Tuning a minibinder against an ERCC4 domain-containing protein from Ignicoccus

Target sequence: MYRVYVDEREKRSEVPKILKEKYGITVIWQQLPVADYVISDRVAIERKSVRDLINSLRDGRLFNQAKRLKEEYEKPFFLIEGSWNALKFSERAAHSVPSVIASLQYDFGIGVLYAPTKEDSARVIKFLVQREQGEERRRVPVKTKGKPPISDIRQWQLYLVQCLPGVGPKLAERLLERFGSVRAVFNASVMELSRVEGLGESRAQEIVKILVAPWKLKGKGGLDKFIKKD

Starting binder: MITEAERQRQLDKLFAYVDRYQRYLREAGSYEELIAALEGLYREVKAQYEKTGSPGAEGLPYIVLDAIERAREALRRERAAS

Predicted starting complex, target first:
Amino acid sequence: MYRVYVDEREKRSEVPKILKEKYGITVIWQQLPVADYVISDRVAIERKSVRDLINSLRDGRLFNQAKRLKEEYEKPFFLIEGSWNALKFSERAAHSVPSVIASLQYDFGIGVLYAPTKEDSARVIKFLVQREQGEERRRVPVKTKGKPPISDIRQWQLYLVQCLPGVGPKLAERLLERFGSVRAVFNASVMELSRVEGLGESRAQEIVKILVAPWKLKGKGGLDKFIKKD
Amino acid sequence: MITEAERQRQLDKLFAYVDRYQRYLREAGSYEELIAALEGLYREVKAQYEKTGSPGAEGLPYIVLDAIERAREALRRERAAS
Repeated sequence: MYRVYVDEREKRSEVPKILKEKYGITVIWQQLPVADYVISDRVAIERKSVRDLINSLRDGRLFNQAKRLKEEYEKPFFLIEGSWNALKFSERAAHSVPSVIASLQYDFGIGVLYAPTKEDSARVIKFLVQREQGEERRRVPVKTKGKPPISDIRQWQLYLVQCLPGVGPKLAERLLERFGSVRAVFNASVMELSRVEGLGESRAQEIVKILVAPWKLKGKGGLDKFIKKD
Repeated sequence: MITEAERQRQLDKLFAYVDRYQRYLREAGSYEELIAALEGLYREVKAQYEKTGSPGAEGLPYIVLDAIERAREALRRERAAS
């Protein structure tokens, strides 16, 4: 059964009504400190009209909202709703919109979605609800982007172990199963590590070398304030 | 491609500029004072963008310029009303 947590202030919007009546999604009202719609512990949506987008840009609140979303959820979204025609009469703030949208996605890792109407907003939210709640999530961590949520100890353990060279998701699970903790994996000897399936002595030596090497400031000698252009 | 640490550092700088921007809007005692503060902020943010190429800093210069233009218009109306 599909469900969504919705901030009490969204009662003035028709979007939650459409979700319930048209798509049979259970709407659970709460006072949400962050976001308008919460789909899971990692996915949340802030709905913003085009007018609200411009106003929040002008007073800087958009950046504060983006910060809070990024801090609380692994996969946050802004859902921009309505007509872009409001921008025809806007001034310099409207010129910033394309760059700000790009920055939300590129710098903040916040998805940006668009819906011309409330019906389209409901359709987009329904899609995300079904994708997030309709399938068991893969246990293999998606490497790359941000850190796991602080409350997800298992994902943190897998993330930390995968930071070691040549350690992928499967090997990270085997290491954690063998040694019982991240600290134990990091303290393991070359011999102990090389007994794990998929980890040879050469790779174990590389791992241990990194873990035990003293921290040196080589390349930061004296007046070398070298700034690289890349 | 920038590192995750560098991206976070750029975001921290962006938030510091946003805090200053909001403070100027809230606390300025006159349009002349507001315009001067925003012009200084604009130069800093623009210089930071040119140094780093950060997209977040690019968006903020436009927002600050918008506020300067609005404050100048308000000042002109205030002087014309006297």

All structures and outcomes here are computed predictions, not laboratory measurements.

Trial 1 is P61K/I63M. The binder's Pro61 has no stable contact with the target, while Ile63 packs against the target's Leu57 and Phe63. The modelled interface improves, and this design becomes the parent. Lys61 also makes no steady contact, and Met63 keeps only Leu57, but the binder's Arg7 gains a hydrogen bond to the target's Asp107 backbone. Removing a proline may steady the binder's third helix, though either change could be responsible.

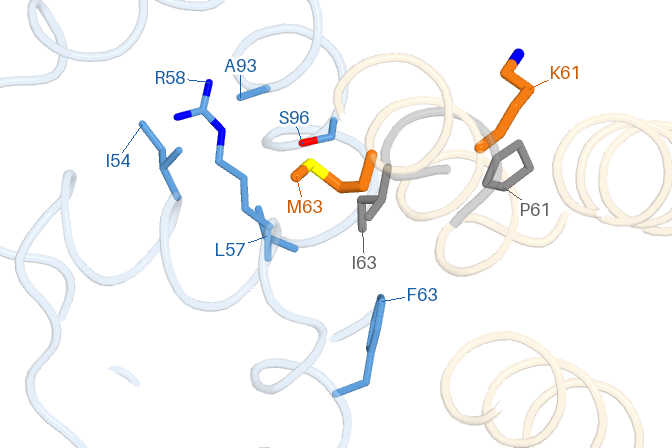
P61K/I63M near the target's Leu57 and Phe63, with old side chains in gray, new ones in orange and target residues in blue. Each close-up shows one of several predicted models, with close polar atoms joined by dashes; some don't hold up in repeat predictions, and the text doesn't count them.

Trial 2 makes F15Q/L65P. Phe15, on the binder's first helix, rests against the target's Phe63, Asn64, Lys67 and Phe108, and Leu65 lies along the target's Arg92. The predicted effect is negative, so the parent stays. Gln15 retains only Lys67, and Pro65 hardly reaches Arg92. Lost aromatic packing and a proline within a helix are both plausible costs.

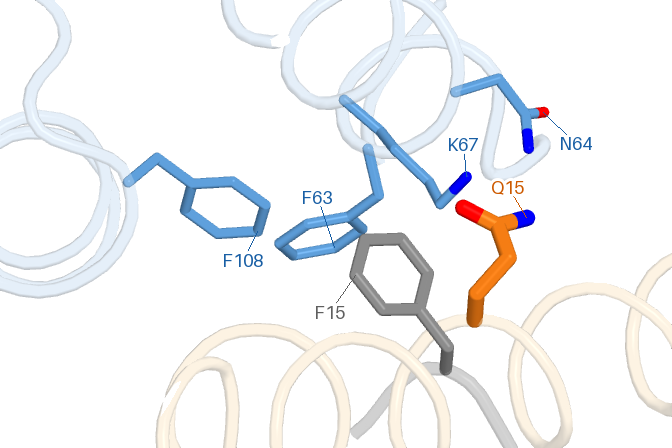
F15Q beside the target's Phe63, Asn64, Lys67 and Phe108.

Trial 3 tries G59H/M63N. The binder's Gly59 just grazes the target's Ser96, Ser99 and Val100, and Met63 sits on the target's Leu57. The modelled interface deteriorates sharply, and both are dropped. His59 contacts the target's Leu57, Phe63, Ser99 and Val100 and hydrogen-bonds to Ser96, while Asn63 bonds to the Leu57 backbone. More contacts need not mean a better fit: histidine may crowd a tight spot, and asparagine puts a polar group on a hydrophobic patch.

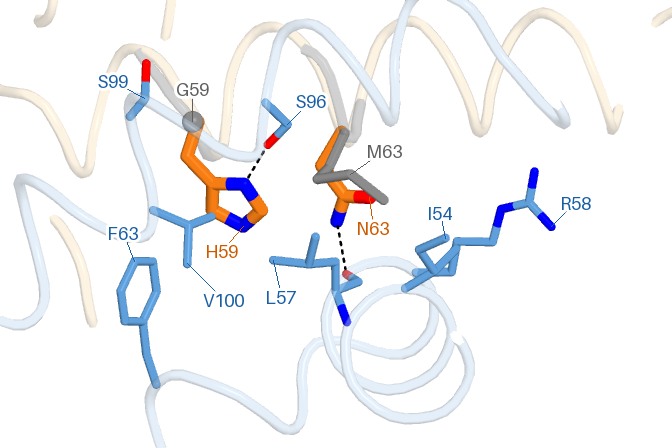
G59H/M63N among the target's Leu57, Phe63, Ser96, Ser99 and Val100.

Trial 4 is L25M/D66S. Leu25 only brushes the target's Arg58, whereas Asp66 forms a salt bridge with it, hydrogen-bonds to the target's Ser90 and packs against Arg92. The effect is strongly negative, and the parent is kept. The variant has no reliably predicted placement on the target. Losing a negative charge between two arginines seems the likelier cause, although it is not tested alone.

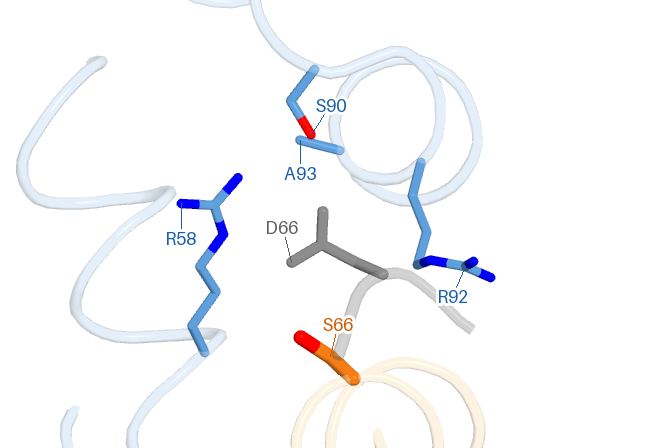
D66S with the target's Arg58, Ser90 and Arg92.

Trial 5 brings in Y21E/Q22A. Tyr21 hydrogen-bonds to the target's Arg58 backbone and packs on Arg58 and Gly60, and Gln22 bonds to the backbone of the target's Asp59 and Gly60. The modelled interface deteriorates badly, so neither change stays. The binder's position becomes uncertain, perhaps because the ring and the amide that grip this stretch of backbone disappear together.

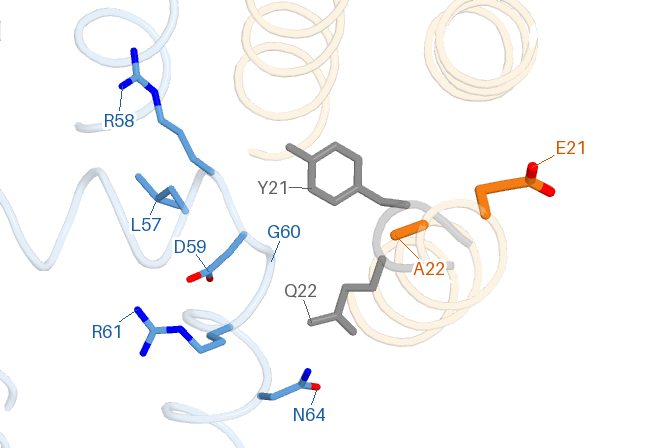
Y21E/Q22A overlaid on the parent's pose, by the target's Arg58, Asp59 and Gly60.

Trial 6 pairs L25G/E58M. Leu25 has only its faint contact with the target's Arg58, and the binder's Glu58 packs against and hydrogen-bonds to the target's Ser99. The predicted effect is heavily negative, and the pair is discarded. No trustworthy pose emerges. Methionine is a poor partner for a serine hydroxyl, and glycine may loosen the first helix.

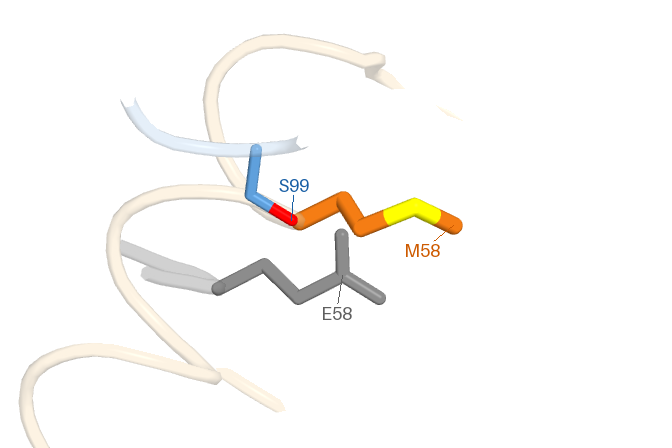
E58M overlaid on the parent's pose, next to the target's Ser99.

Trial 7 is G56P/E58S. The binder's Gly56 lightly touches the target's Phe63, Ser103 and Asp107, and Glu58 is bonded to the target's Ser99. The modelled interface deteriorates, leaving the parent in place. Pro56 has no lasting contact, Ser58 bonds to the Ser99 backbone, and the binder's Pro55 slips off the target's Ala102. Proline may distort this close approach, or the lost carboxylate may matter.

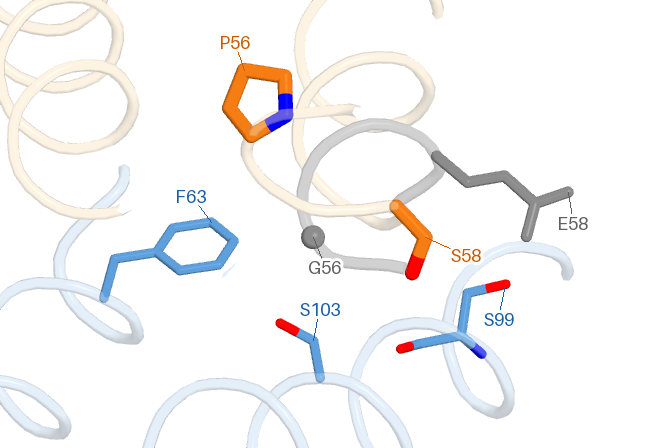
G56P/E58S near the target's Phe63, Ser99 and Ser103.

Trial 8 tests F15R/Y21R. Phe15 covers the target's Phe63, Asn64, Lys67 and Phe108, while Tyr21 lies over the target's Arg58 and Gly60. The effect is severely negative, and both are rejected. The binder cannot be placed with confidence. Two rings give way to positive charges near the target's Lys67 and Arg58, so repulsion probably compounds the lost packing.

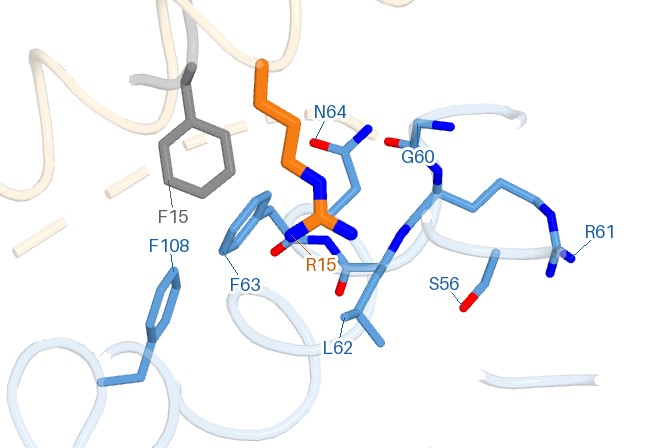
F15R overlaid on the parent's pose, near the target's Phe63, Asn64 and Phe108.

Trial 9 makes F15L alone, replacing the ring that touches the target's Phe63, Asn64, Lys67 and Phe108. The modelled interface improves, and this is the new parent. Leu15 keeps all those partners but Asn64. The binder's Leu14 also picks up the target's Phe108, and Ile2 reaches the target's Tyr106. A smaller side chain that remains hydrophobic may let the first helix settle more snugly.

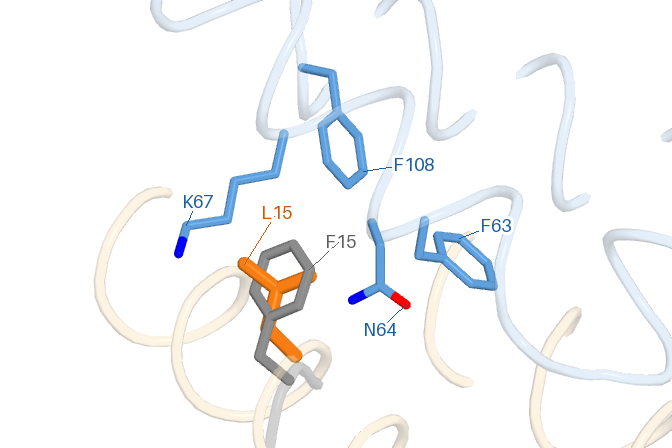
F15L against the target's Phe63, Lys67 and Phe108.

Trial 10 is L65V, where the binder's leucine leans on the target's Arg92. The predicted effect is neutral, and the parent keeps Leu65. Valine still packs against Arg92, suggesting that this contact does not need leucine's full length.

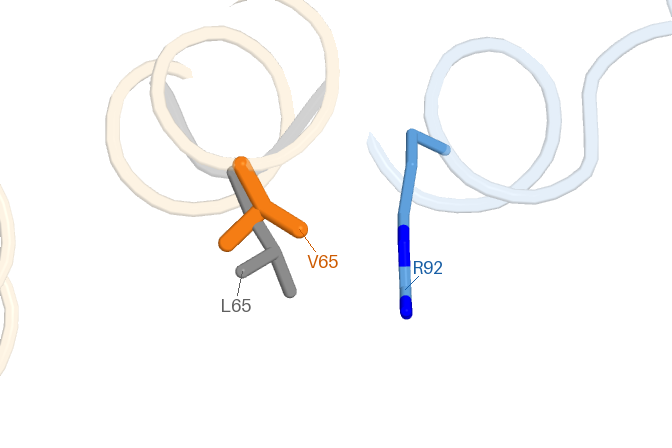
L65V alongside the target's Arg92.

Trial 11 combines V18P/G56L. Val18 packs against the target's Gly60 and Phe63, and Gly56 skims the target's Phe63, Ser99, Ser103 and Asp107. The modelled interface deteriorates greatly, so the parent stands. Leu56 reaches Phe63 and Phe108, but Pro18 makes only glancing contacts, and the binder's Ile2 and Arg7 let go of the target's Tyr106 and Asp107. Proline may bend the first helix, or leucine may wedge it away.

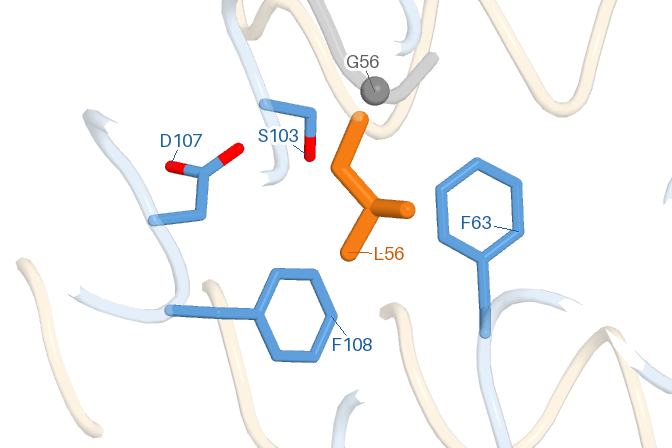
G56L among the target's Phe63, Ser103, Asp107 and Phe108.

Trial 12 tries P55L. The binder's Pro55 nestles against the target's Ser99, Ala102 and Ser103. The predicted effect is negative, and proline is retained. Leu55 keeps Ala102 and Ser103 and trades Ser99 for Tyr106. That exchange does not obviously explain the result, but proline's compact, rigid ring may suit the beginning of the third helix.

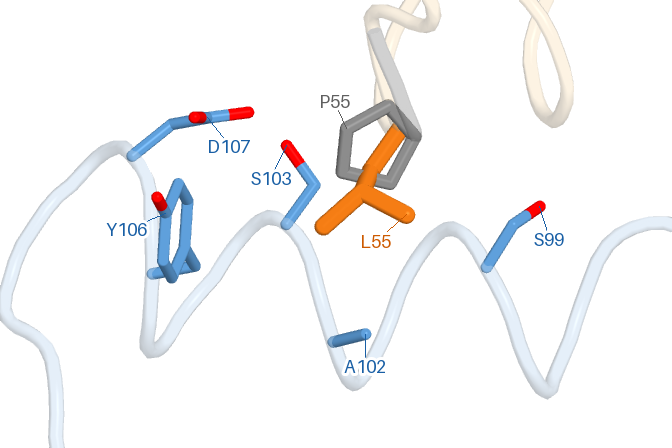
P55L by the target's Ser99, Ala102, Ser103 and Tyr106.

Trial 13 is L14Q, at a leucine that packs against the target's Phe63 and Phe108. The modelled interface deteriorates steeply, and Leu14 stays. Gln14 hydrogen-bonds to the target's Ser103 but loses both rings, and the binder's Ile2 and Met63 shed contacts too. With only one change involved, this is good evidence that a new hydrogen bond cannot replace hydrophobic packing here.

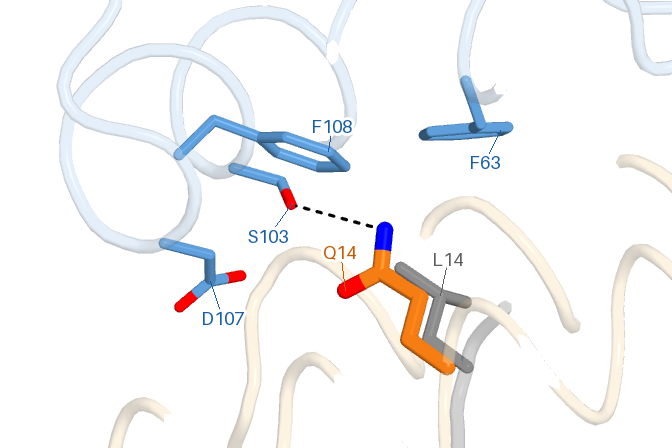
L14Q with the target's Phe63, Ser103 and Phe108.

Trial 14 introduces Y21F/L65E. Tyr21 bonds to the target's Arg58 backbone and packs on Arg58 and Gly60, and Leu65 touches the target's Arg92. The modelled interface is essentially unchanged, so the parent remains. Phe21 holds on to Gly60 alone. Glu65 packs against Arg92 without a salt bridge, and the binder's Glu69 loses its own bridge to that arginine. Unless the changes offset each other, tyrosine's hydroxyl appears dispensable.

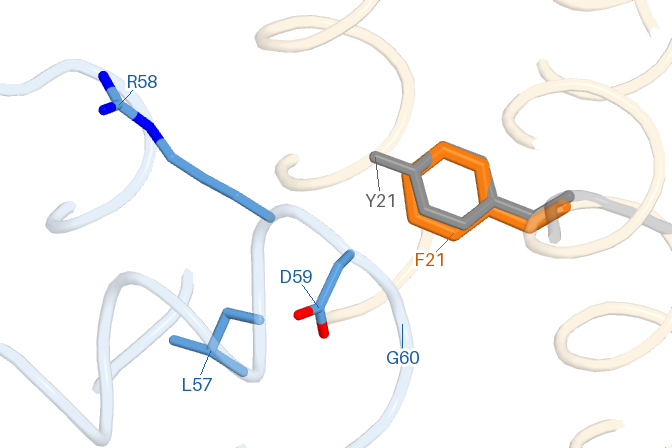
Y21F over the target's Arg58, Asp59 and Gly60.

Trial 15 is E58T/M63W. The binder's Glu58 hydrogen-bonds to the target's Ser99, and Met63 fits against the target's Leu57, Arg58 and Ser96. The effect is strongly negative, and neither is carried forward. Thr58 touches Ser99 without bonding to it. Trp63 packs on Leu57 and bonds to its backbone but loses the other partners. The rigid indole may be too bulky, and the missing Ser99 bond may add to the cost.

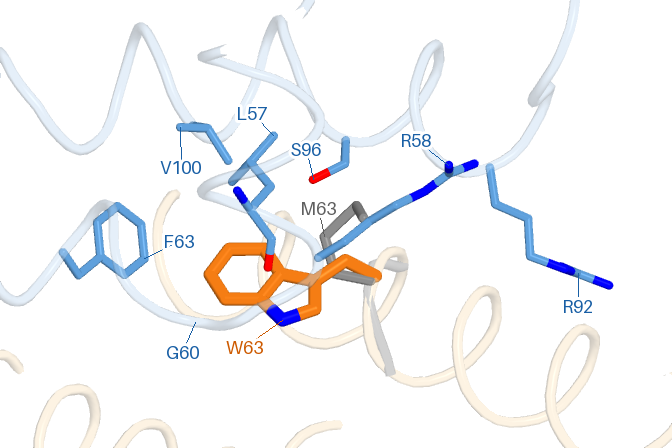
M63W near the target's Leu57, Arg58 and Ser96.

Trial 16 makes L11V/E58D. Leu11 packs against the target's Phe108, and Glu58 has its hydrogen bond to the target's Ser99. The modelled interface improves, and both changes are kept. Val11 touches the target's Asp107 as well as Phe108, and Asp58 preserves the Ser99 bond, although the binder's Gln22 loses one to the target's Asn64. Shorter side chains of the same character may fit more closely, but their contributions cannot be separated.

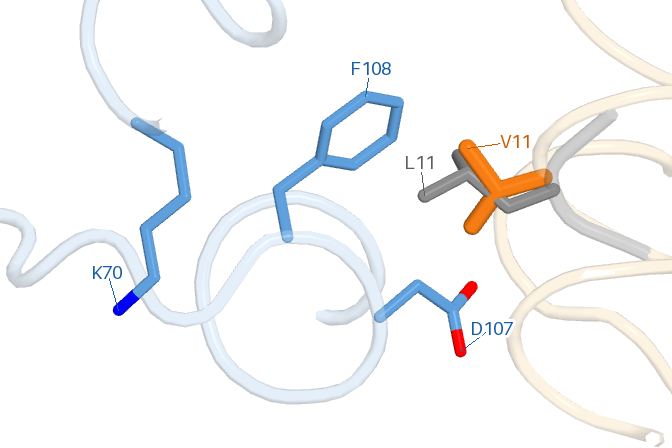
L11V beside the target's Asp107 and Phe108.

That design is the best overall. It carries L11V/F15L/E58D/P61K/I63M, and its confidently predicted interface is far better than the starting one.

Final binder: MITEAERQRQVDKLLAYVDRYQRYLREAGSYEELIAALEGLYREVKAQYEKTGSPGADGLKYMVLDAIERAREALRRERAAS

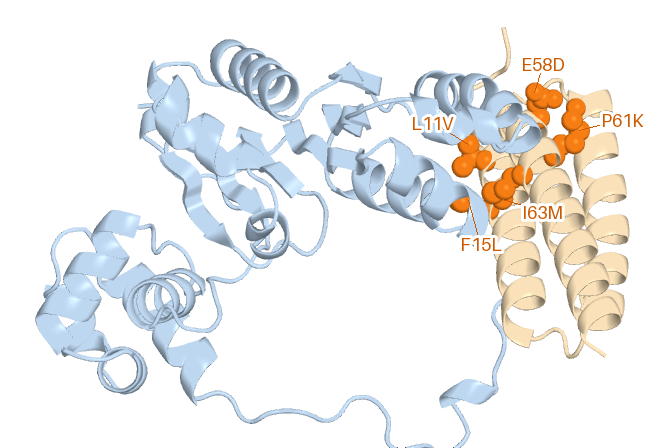
The final complex, with the target in pale blue, the binder in pale orange and side chains that differ from the start as orange spheres.

For this target, the predictions favor moderately sized hydrophobic side chains on the binder's first helix, covering the target's Phe63 and Phe108: Val11, Leu14 and Leu15. The clearest evidence is at 14, where glutamine fares badly, and at 15, where leucine beats phenylalanine. Further along, they favor keeping Val18, an aromatic ring at 21 and Gln22 against the target's Arg58 to Gly60 stretch.

On the third helix, they favor Pro55, glycines at 56 and 59, an acid at 58 for the target's Ser99, and methionine at 63 against the target's Leu57. Asp66 supplies negative charge by the target's Arg58 and Arg92, while position 65 tolerates valine or glutamate. Most of these preferences come from paired changes and are less certain. The predictions argue against prolines inside helices, bulk where the binder runs close to the target, and polar or positive side chains in place of hydrophobic packing.